# A nanobody against a DUF447 family protein, mutation by mutation

The binder covers a mixed surface of its target, a DUF447 family protein. Short helices and the loops beside them present aromatic and aliphatic side chains, exposed backbone and several arginines.

Target sequence: MIHETIVTTAAHDGRPHIAPMGVRFDDGLAILAPFRPSATLDNIIATQAAVINFTTDARVFAGCVTGYANDWPTLPATVVNSVRLADSLAHTELELHSLQDDPQRPILRMKSVYRETHGPFEGFNRAQNAVVEGAILVSRLFMLPAEKVDSEMAYLQIAIDKTAGERERVAWNWITAAVKRHRANARTSGESPQPDTALNTSAPERR

Starting nanobody: QVQLQESGGGLVQAGGSLRLSCAASGNIDSIHAMGWYRQAPGKEREFVAAIASDGSTNYADSVKGRFTISRDNAKNTVYLQMNSLKPEDTAVYYCASQFGRYWGQGTQVTVSS

Residues are numbered sequentially along each chain, without an antibody numbering scheme. Nothing here is measured: the structures are predictions, and a computed interface score decides each outcome.

At the start, the binder's CDR1 lies against target His17 and Pro37 to Ala39, while CDR2 reaches target Phe35, Phe142 and Met143. CDR3 meets target Thr66, Gly67 and neighbouring helices, and the framework touches target Phe142 and Asn185 to Arg187. Each step mutates the best design so far, called the reference.

## Step 1: Trp33 and Phe52

Tryptophan in place of Ala33 in CDR1, with phenylalanine in place of Ala52 in CDR2, is a large predicted loss. The alanines sit against target Phe142 and Met143 respectively, and the variant has no reliable pose. Two bulky rings may overfill this space, though neither is tested alone.

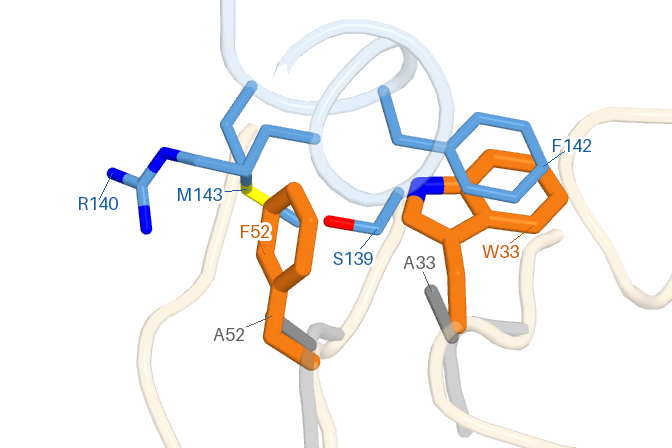
Tryptophan in place of Ala33 and phenylalanine in place of Ala52, laid onto the reference pose near target Phe142 and Met143, with old side chains gray, new ones orange and target residues blue. Only one of the repeated predictions is pictured each time, with dashes for its possible hydrogen bonds; only those that persist from model to model count as bonds in the text.

## Step 2: His58

Histidine in place of Asn58 in CDR2 is expected to hurt badly. The asparagine hydrogen-bonds to the backbone of target Phe142 and rests against Met143; with histidine, the model cannot place the binder confidently. The ring probably cannot reproduce the amide's bonding geometry.

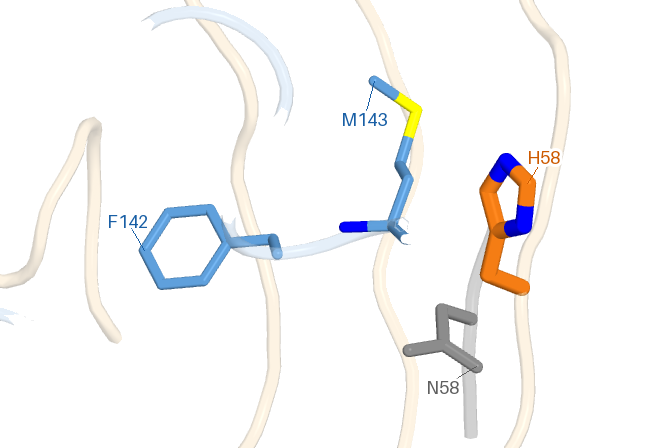
Histidine in place of Asn58, beside target Phe142 and Met143.

## Step 3: Thr99

Threonine in place of Phe99 in CDR3 is a predicted gain, and the variant becomes the reference. The phenylalanine lies against target Thr66, Val138, Leu141 and Ala178, whereas threonine only grazes the area. Its neighbour, binder Gln98, gains contact with target Arg140 and a hydrogen bond from its own backbone to target His182. Removing the ring may let the loop settle, which would make a well-buried side chain less useful than it looks.

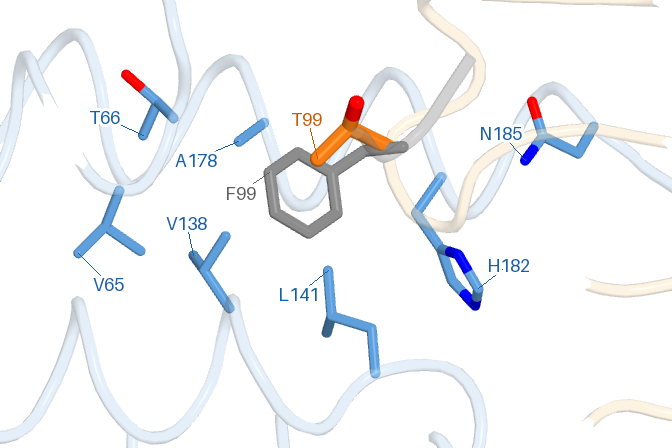
Threonine in place of Phe99, among target Thr66, Val138, Leu141, Ala178 and His182.

## Step 4: Arg56

With arginine in place of Ser56 in CDR2, the design is far inferior by the score. Serine only brushes target Met143. Arginine makes fuller contact but brings its positive charge close to target Arg140, and repulsion is a plausible cause. Hydrogen bonds from binder Arg45 to target Arg187 and from binder Ser53 to target Gln104 also disappear.

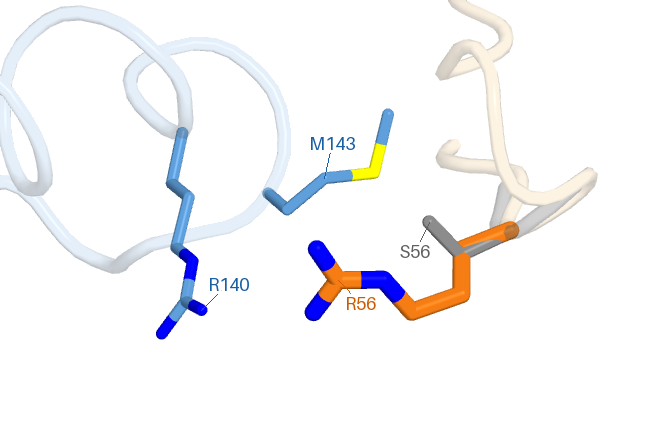
Arginine in place of Ser56, near target Arg140 and Met143.

## Step 5: Met56 and Phe58

Methionine in place of Ser56 and phenylalanine in place of Asn58 together give a large predicted loss. The binder adopts a different pose, with both new CDR2 side chains against target Tyr68 and Ala177, and the phenylalanine also on Asn173 and Trp174. Phenylalanine cannot make the side-chain hydrogen bond to target Phe142, which may again matter.

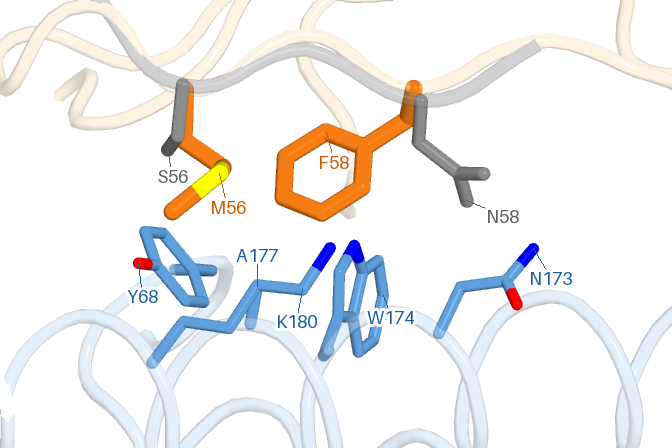
Methionine in place of Ser56 and phenylalanine in place of Asn58, with the old binder laid onto the new pose near target Tyr68, Asn173, Trp174 and Ala177.

## Step 6: Lys33, Gln54 and Asn100

Lysine in place of Ala33, glutamine in place of Asp54 and asparagine in place of Gly100 are expected to hurt severely. In the reference, these positions touch target Phe142, Phe35 and Arg181 respectively, the last through a backbone hydrogen bond. The variant yields no dependable pose. Crowding a long, charged lysine against Phe142 is one possible cause.

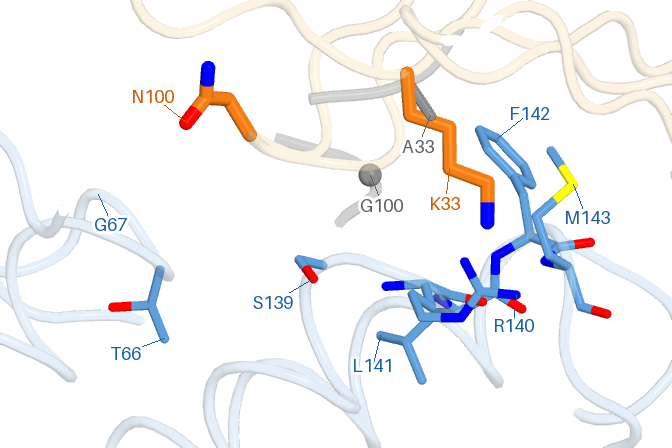
Lysine in place of Ala33 and asparagine in place of Gly100, laid onto the reference pose near target Thr66, Gly67 and Phe142.

## Step 7: Gly98

Glycine in place of Gln98 in CDR3 brings a large predicted loss. The glutamine hydrogen-bonds to the backbone of target Val138, Ser139, Leu141 and Phe142, at the end of a helix. Glycine keeps only faint contacts, the pose shifts, and binder Arg45 loses its backbone bond to target Arg187. This isolated mutation suggests that the amide anchors the loop.

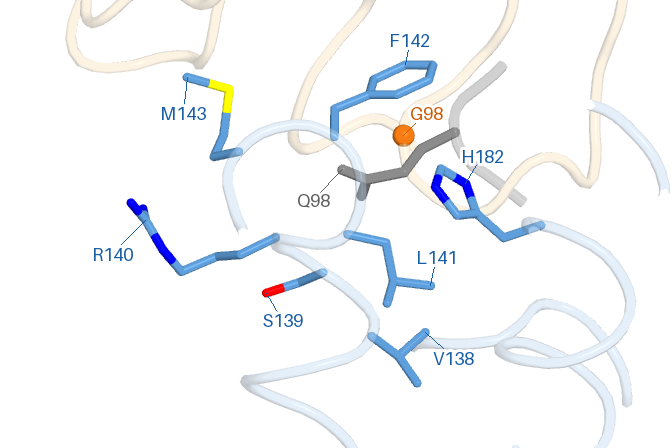
Glycine in place of Gln98, beside target Val138 to Met143 and His182.

## Step 8: Pro29, Val35 and Glu54

The variant with proline in place of Asp29, valine in place of Gly35 and glutamate in place of Asp54 is much inferior by the score. Asp29 in CDR1 hydrogen-bonds to target His17 and the backbone of Ala39, while proline merely skims target Pro37. Valine gains contact with target Phe142 and glutamate forms a salt bridge with target Arg140, but the pose shifts and hydrogen bonds elsewhere break. The new contacts apparently cannot pay for those lost.

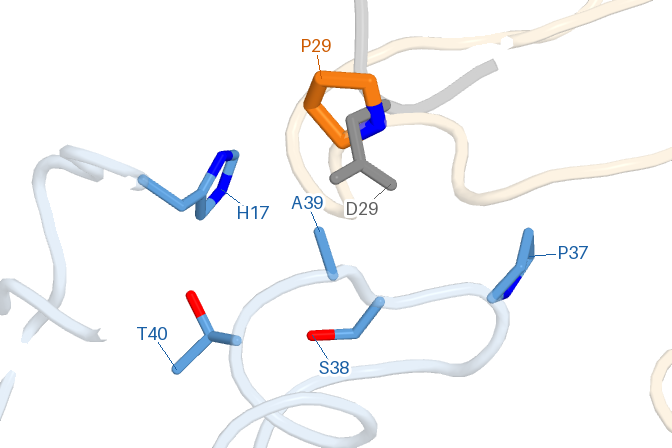
Proline in place of Asp29, near target His17 and Pro37 to Thr40.

## Step 9: Val97 and His101

Valine in place of Ser97 plus histidine in place of Arg101, both in CDR3, is a predicted loss. Position 97 stays marginal to target Phe142. Arg101 bonds to the backbone of target Gly67 but lies near the like charge of target Arg181; histidine touches both without that bond, and the pose shifts. The contacts do not reveal which mutation is responsible.

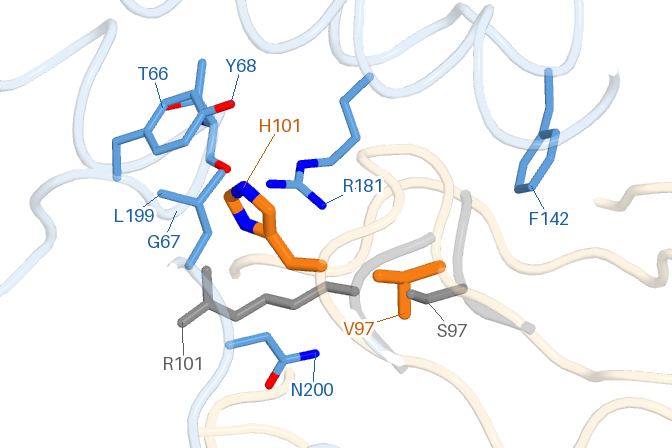
Valine in place of Ser97 and histidine in place of Arg101, near target Gly67, Phe142 and Arg181.

## Step 10: Gly56, Gln96 and Arg100

Glycine in place of Ser56, glutamine in place of Ala96 and arginine in place of Gly100 are expected to hurt greatly. The original residues lightly touch target Met143 and Phe142 and, for Gly100, bond through the backbone to target Arg181. No trustworthy pose emerges. Larger side chains may crowd CDR3, and another arginine could be unwelcome near Arg181.

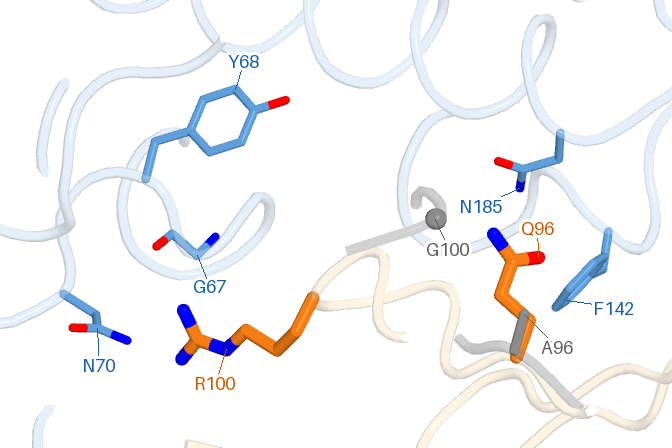
Glutamine in place of Ala96 and arginine in place of Gly100, laid onto the reference pose near target Gly67, Tyr68, Phe142 and Asn185.

## Step 11: Ile32, Glu56 and Asn99

Isoleucine in place of His32, glutamate in place of Ser56 and asparagine in place of Thr99 leave the design inferior by the score. Isoleucine firms up a light contact with target Ser139, glutamate pairs with target Arg140, and asparagine, like threonine, only grazes its surroundings. These contacts do not explain the loss, but a salt bridge evidently guarantees no gain.

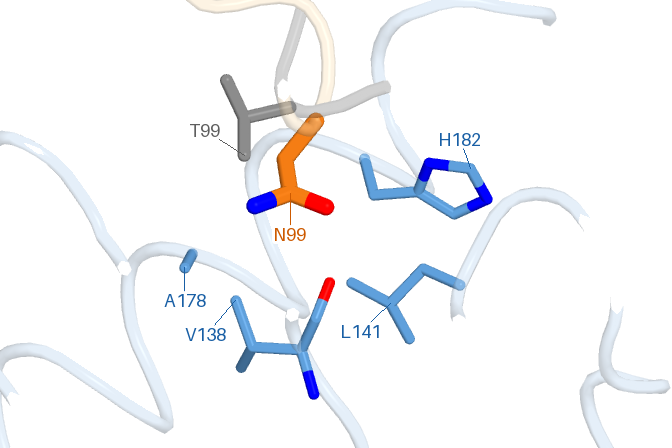
Asparagine in place of Thr99, near target Val138, Leu141, Ala178 and His182.

## Step 12: Ser28, Ile54 and Met101

A large predicted loss follows from serine in place of Ile28, isoleucine in place of Asp54 and methionine in place of Arg101. Serine weakens CDR1's contact with target Pro37, and isoleucine stays on target Phe35 without the backbone bond to Gln104. Methionine lies along target Gly67, Tyr68 and Arg181. The pose shifts and binder Gln98 loses most of its bonds to the target backbone, which may account for the result.

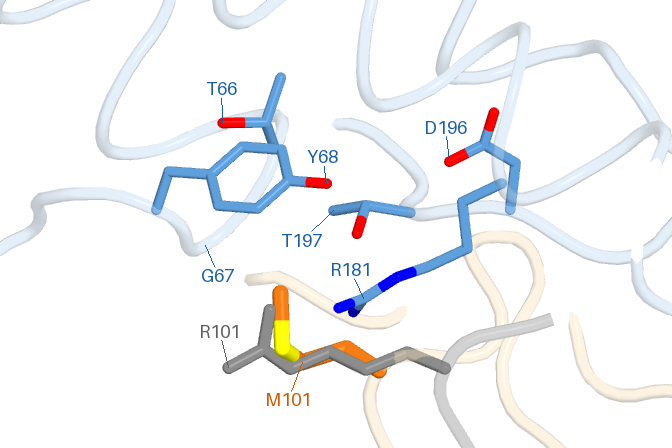
Methionine in place of Arg101, beside target Gly67, Tyr68 and Arg181.

## Step 13: Val51

Valine in place of Ile51 in CDR2 makes no appreciable predicted difference, so the reference stands. Both residues have only glancing contact with target Met143. The pose shifts and binder Asp54 gains a salt bridge to target Arg140, with no evident benefit.

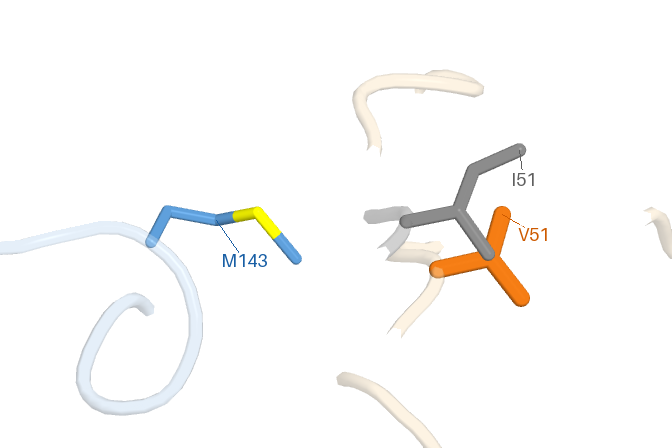
Valine in place of Ile51, near target Met143.

## Step 14: Pro53 and Leu101

Proline in place of Ser53 with leucine in place of Arg101 is superior by the score, and both are carried forward. Proline keeps CDR2 against target Phe35 while giving up a backbone bond to Gln104. Leucine gives up the bond to target Gly67 but rests against it and Arg181. A stiffer CDR2 or relief of charge repulsion could contribute, although the variants with histidine or methionine at 101 show that removing the arginine does not ensure a gain.

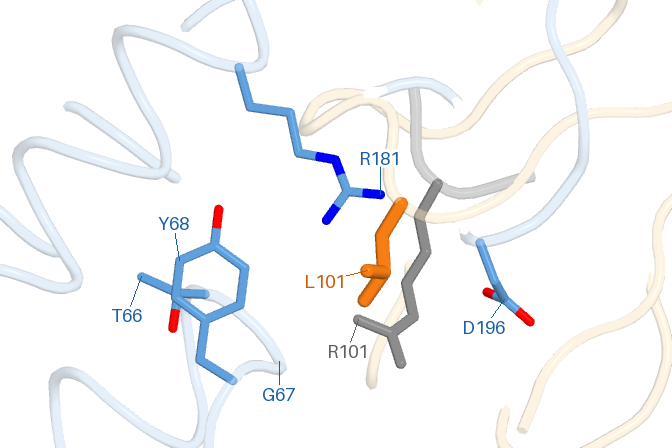
Leucine in place of Arg101, beside target Gly67, Tyr68 and Arg181.

## Step 15: Thr28, Phe32 and Asn53

Threonine in place of Ile28, phenylalanine in place of His32 and asparagine in place of Pro53 leave the score about level and are not kept. Phenylalanine reaches target Val65 and Ser139, where histidine has no lasting contact. Meanwhile the pose shifts, position 28 leaves target Pro37, position 53 loosens on target Phe35, and binder Asp29 loses target Ala39. These changes may cancel.

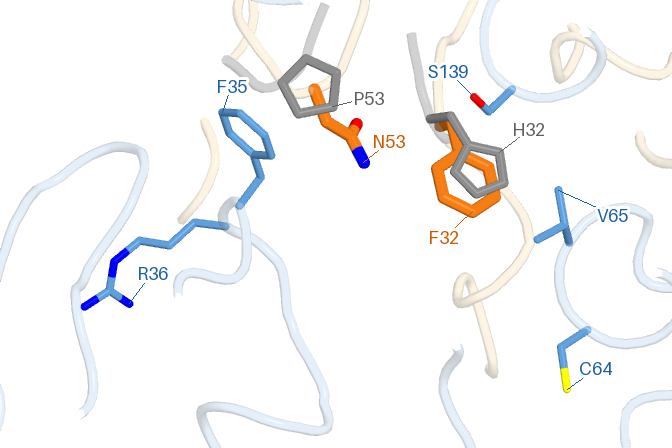
Phenylalanine in place of His32 and asparagine in place of Pro53, near target Phe35, Arg36, Val65 and Ser139.

## Step 16: Phe32, Thr34 and Met52

Phenylalanine in place of His32, threonine in place of Met34 and methionine in place of Ala52 are expected to help, giving a new reference. Position 32 has no persistent target contact, and 34 remains marginal. Methionine extends position 52's contact from target Met143 to Phe142, plausibly because a flexible hydrophobic chain can adapt to that patch. Binder Ile28 also gains a backbone bond to target Ala39, and Asp29 gains bonds to target Ser38 and Thr40. The credit belongs to the set.

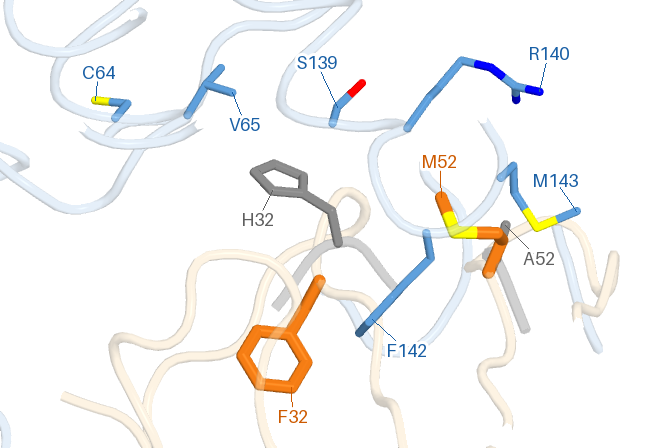
Methionine in place of Ala52 and phenylalanine in place of His32, near target Val65, Ser139, Phe142 and Met143.

## Step 17: Ser53 and Arg101

Serine in place of Pro53 and arginine in place of Leu101, restoring the starting residues, produce a large predicted loss. The reference has proline on target Phe35 and leucine on target Gly67, Tyr68 and Arg181; the variant cannot be placed with confidence. This supports the pair from step 14 without separating its members.

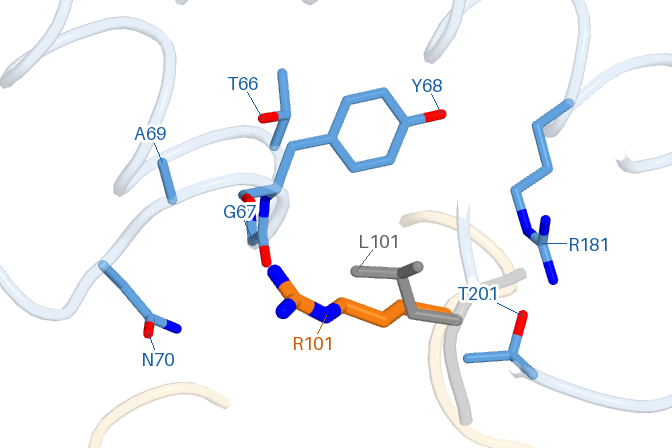
Arginine in place of Leu101, laid onto the reference pose near target Gly67, Tyr68 and Arg181.

## The resulting design

The best design comes from step 16. It carries Phe32, Thr34, Met52, Pro53, Thr99 and Leu101, has a confidently predicted interface, and is far superior to the start by the score.

Final sequence: QVQLQESGGGLVQAGGSLRLSCAASGNIDSIFATGWYRQAPGKEREFVAAIMPDGSTNYADSVKGRFTISRDNAKNTVYLQMNSLKPEDTAVYYCASQTGLYWGQGTQVTVSS

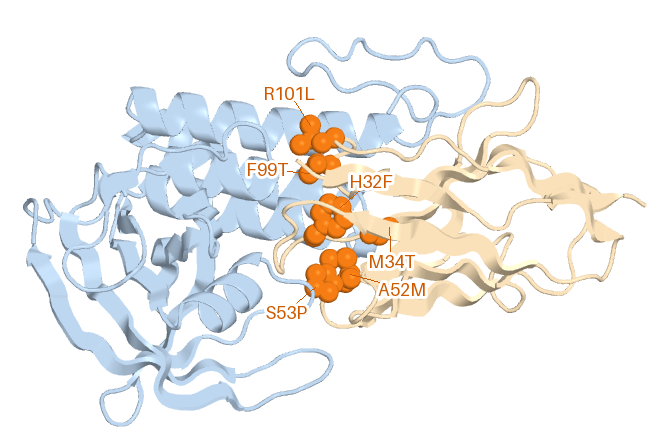
The whole final complex, with the target pale blue, the binder pale orange and side chains that differ from the start as orange spheres.

## What this target wants

The predictions favor a hydrophobic surround for target Phe142 and Met143, supplied by binder Ala33, Tyr37, Phe47, Ala50 and Met52. They also favor amides that bond to the target backbone there: Gln98 and Asn58 each suffer a large predicted loss when replaced alone. At binder position 99, small threonine is preferred to phenylalanine.

Toward the edges, the evidence comes from combined mutations. It favors binder Asp29 bonding to target His17, Ser38 and Thr40, Ile28 against target Pro37, and the pairing of Pro53 on target Phe35 with uncharged Leu101 beside target Arg181. Binder Arg45 and Gly100 add backbone bonds to target Arg187 and Arg181 respectively.

The predictions argue against bulky rings at binder positions 33 and 52 together, against rings at 58, and against positive charge near target Arg140 and probably Arg181. New salt bridges to Arg140 accompany no predicted gain, so preserving the backbone hydrogen bonds around Phe142 is the better-supported priority.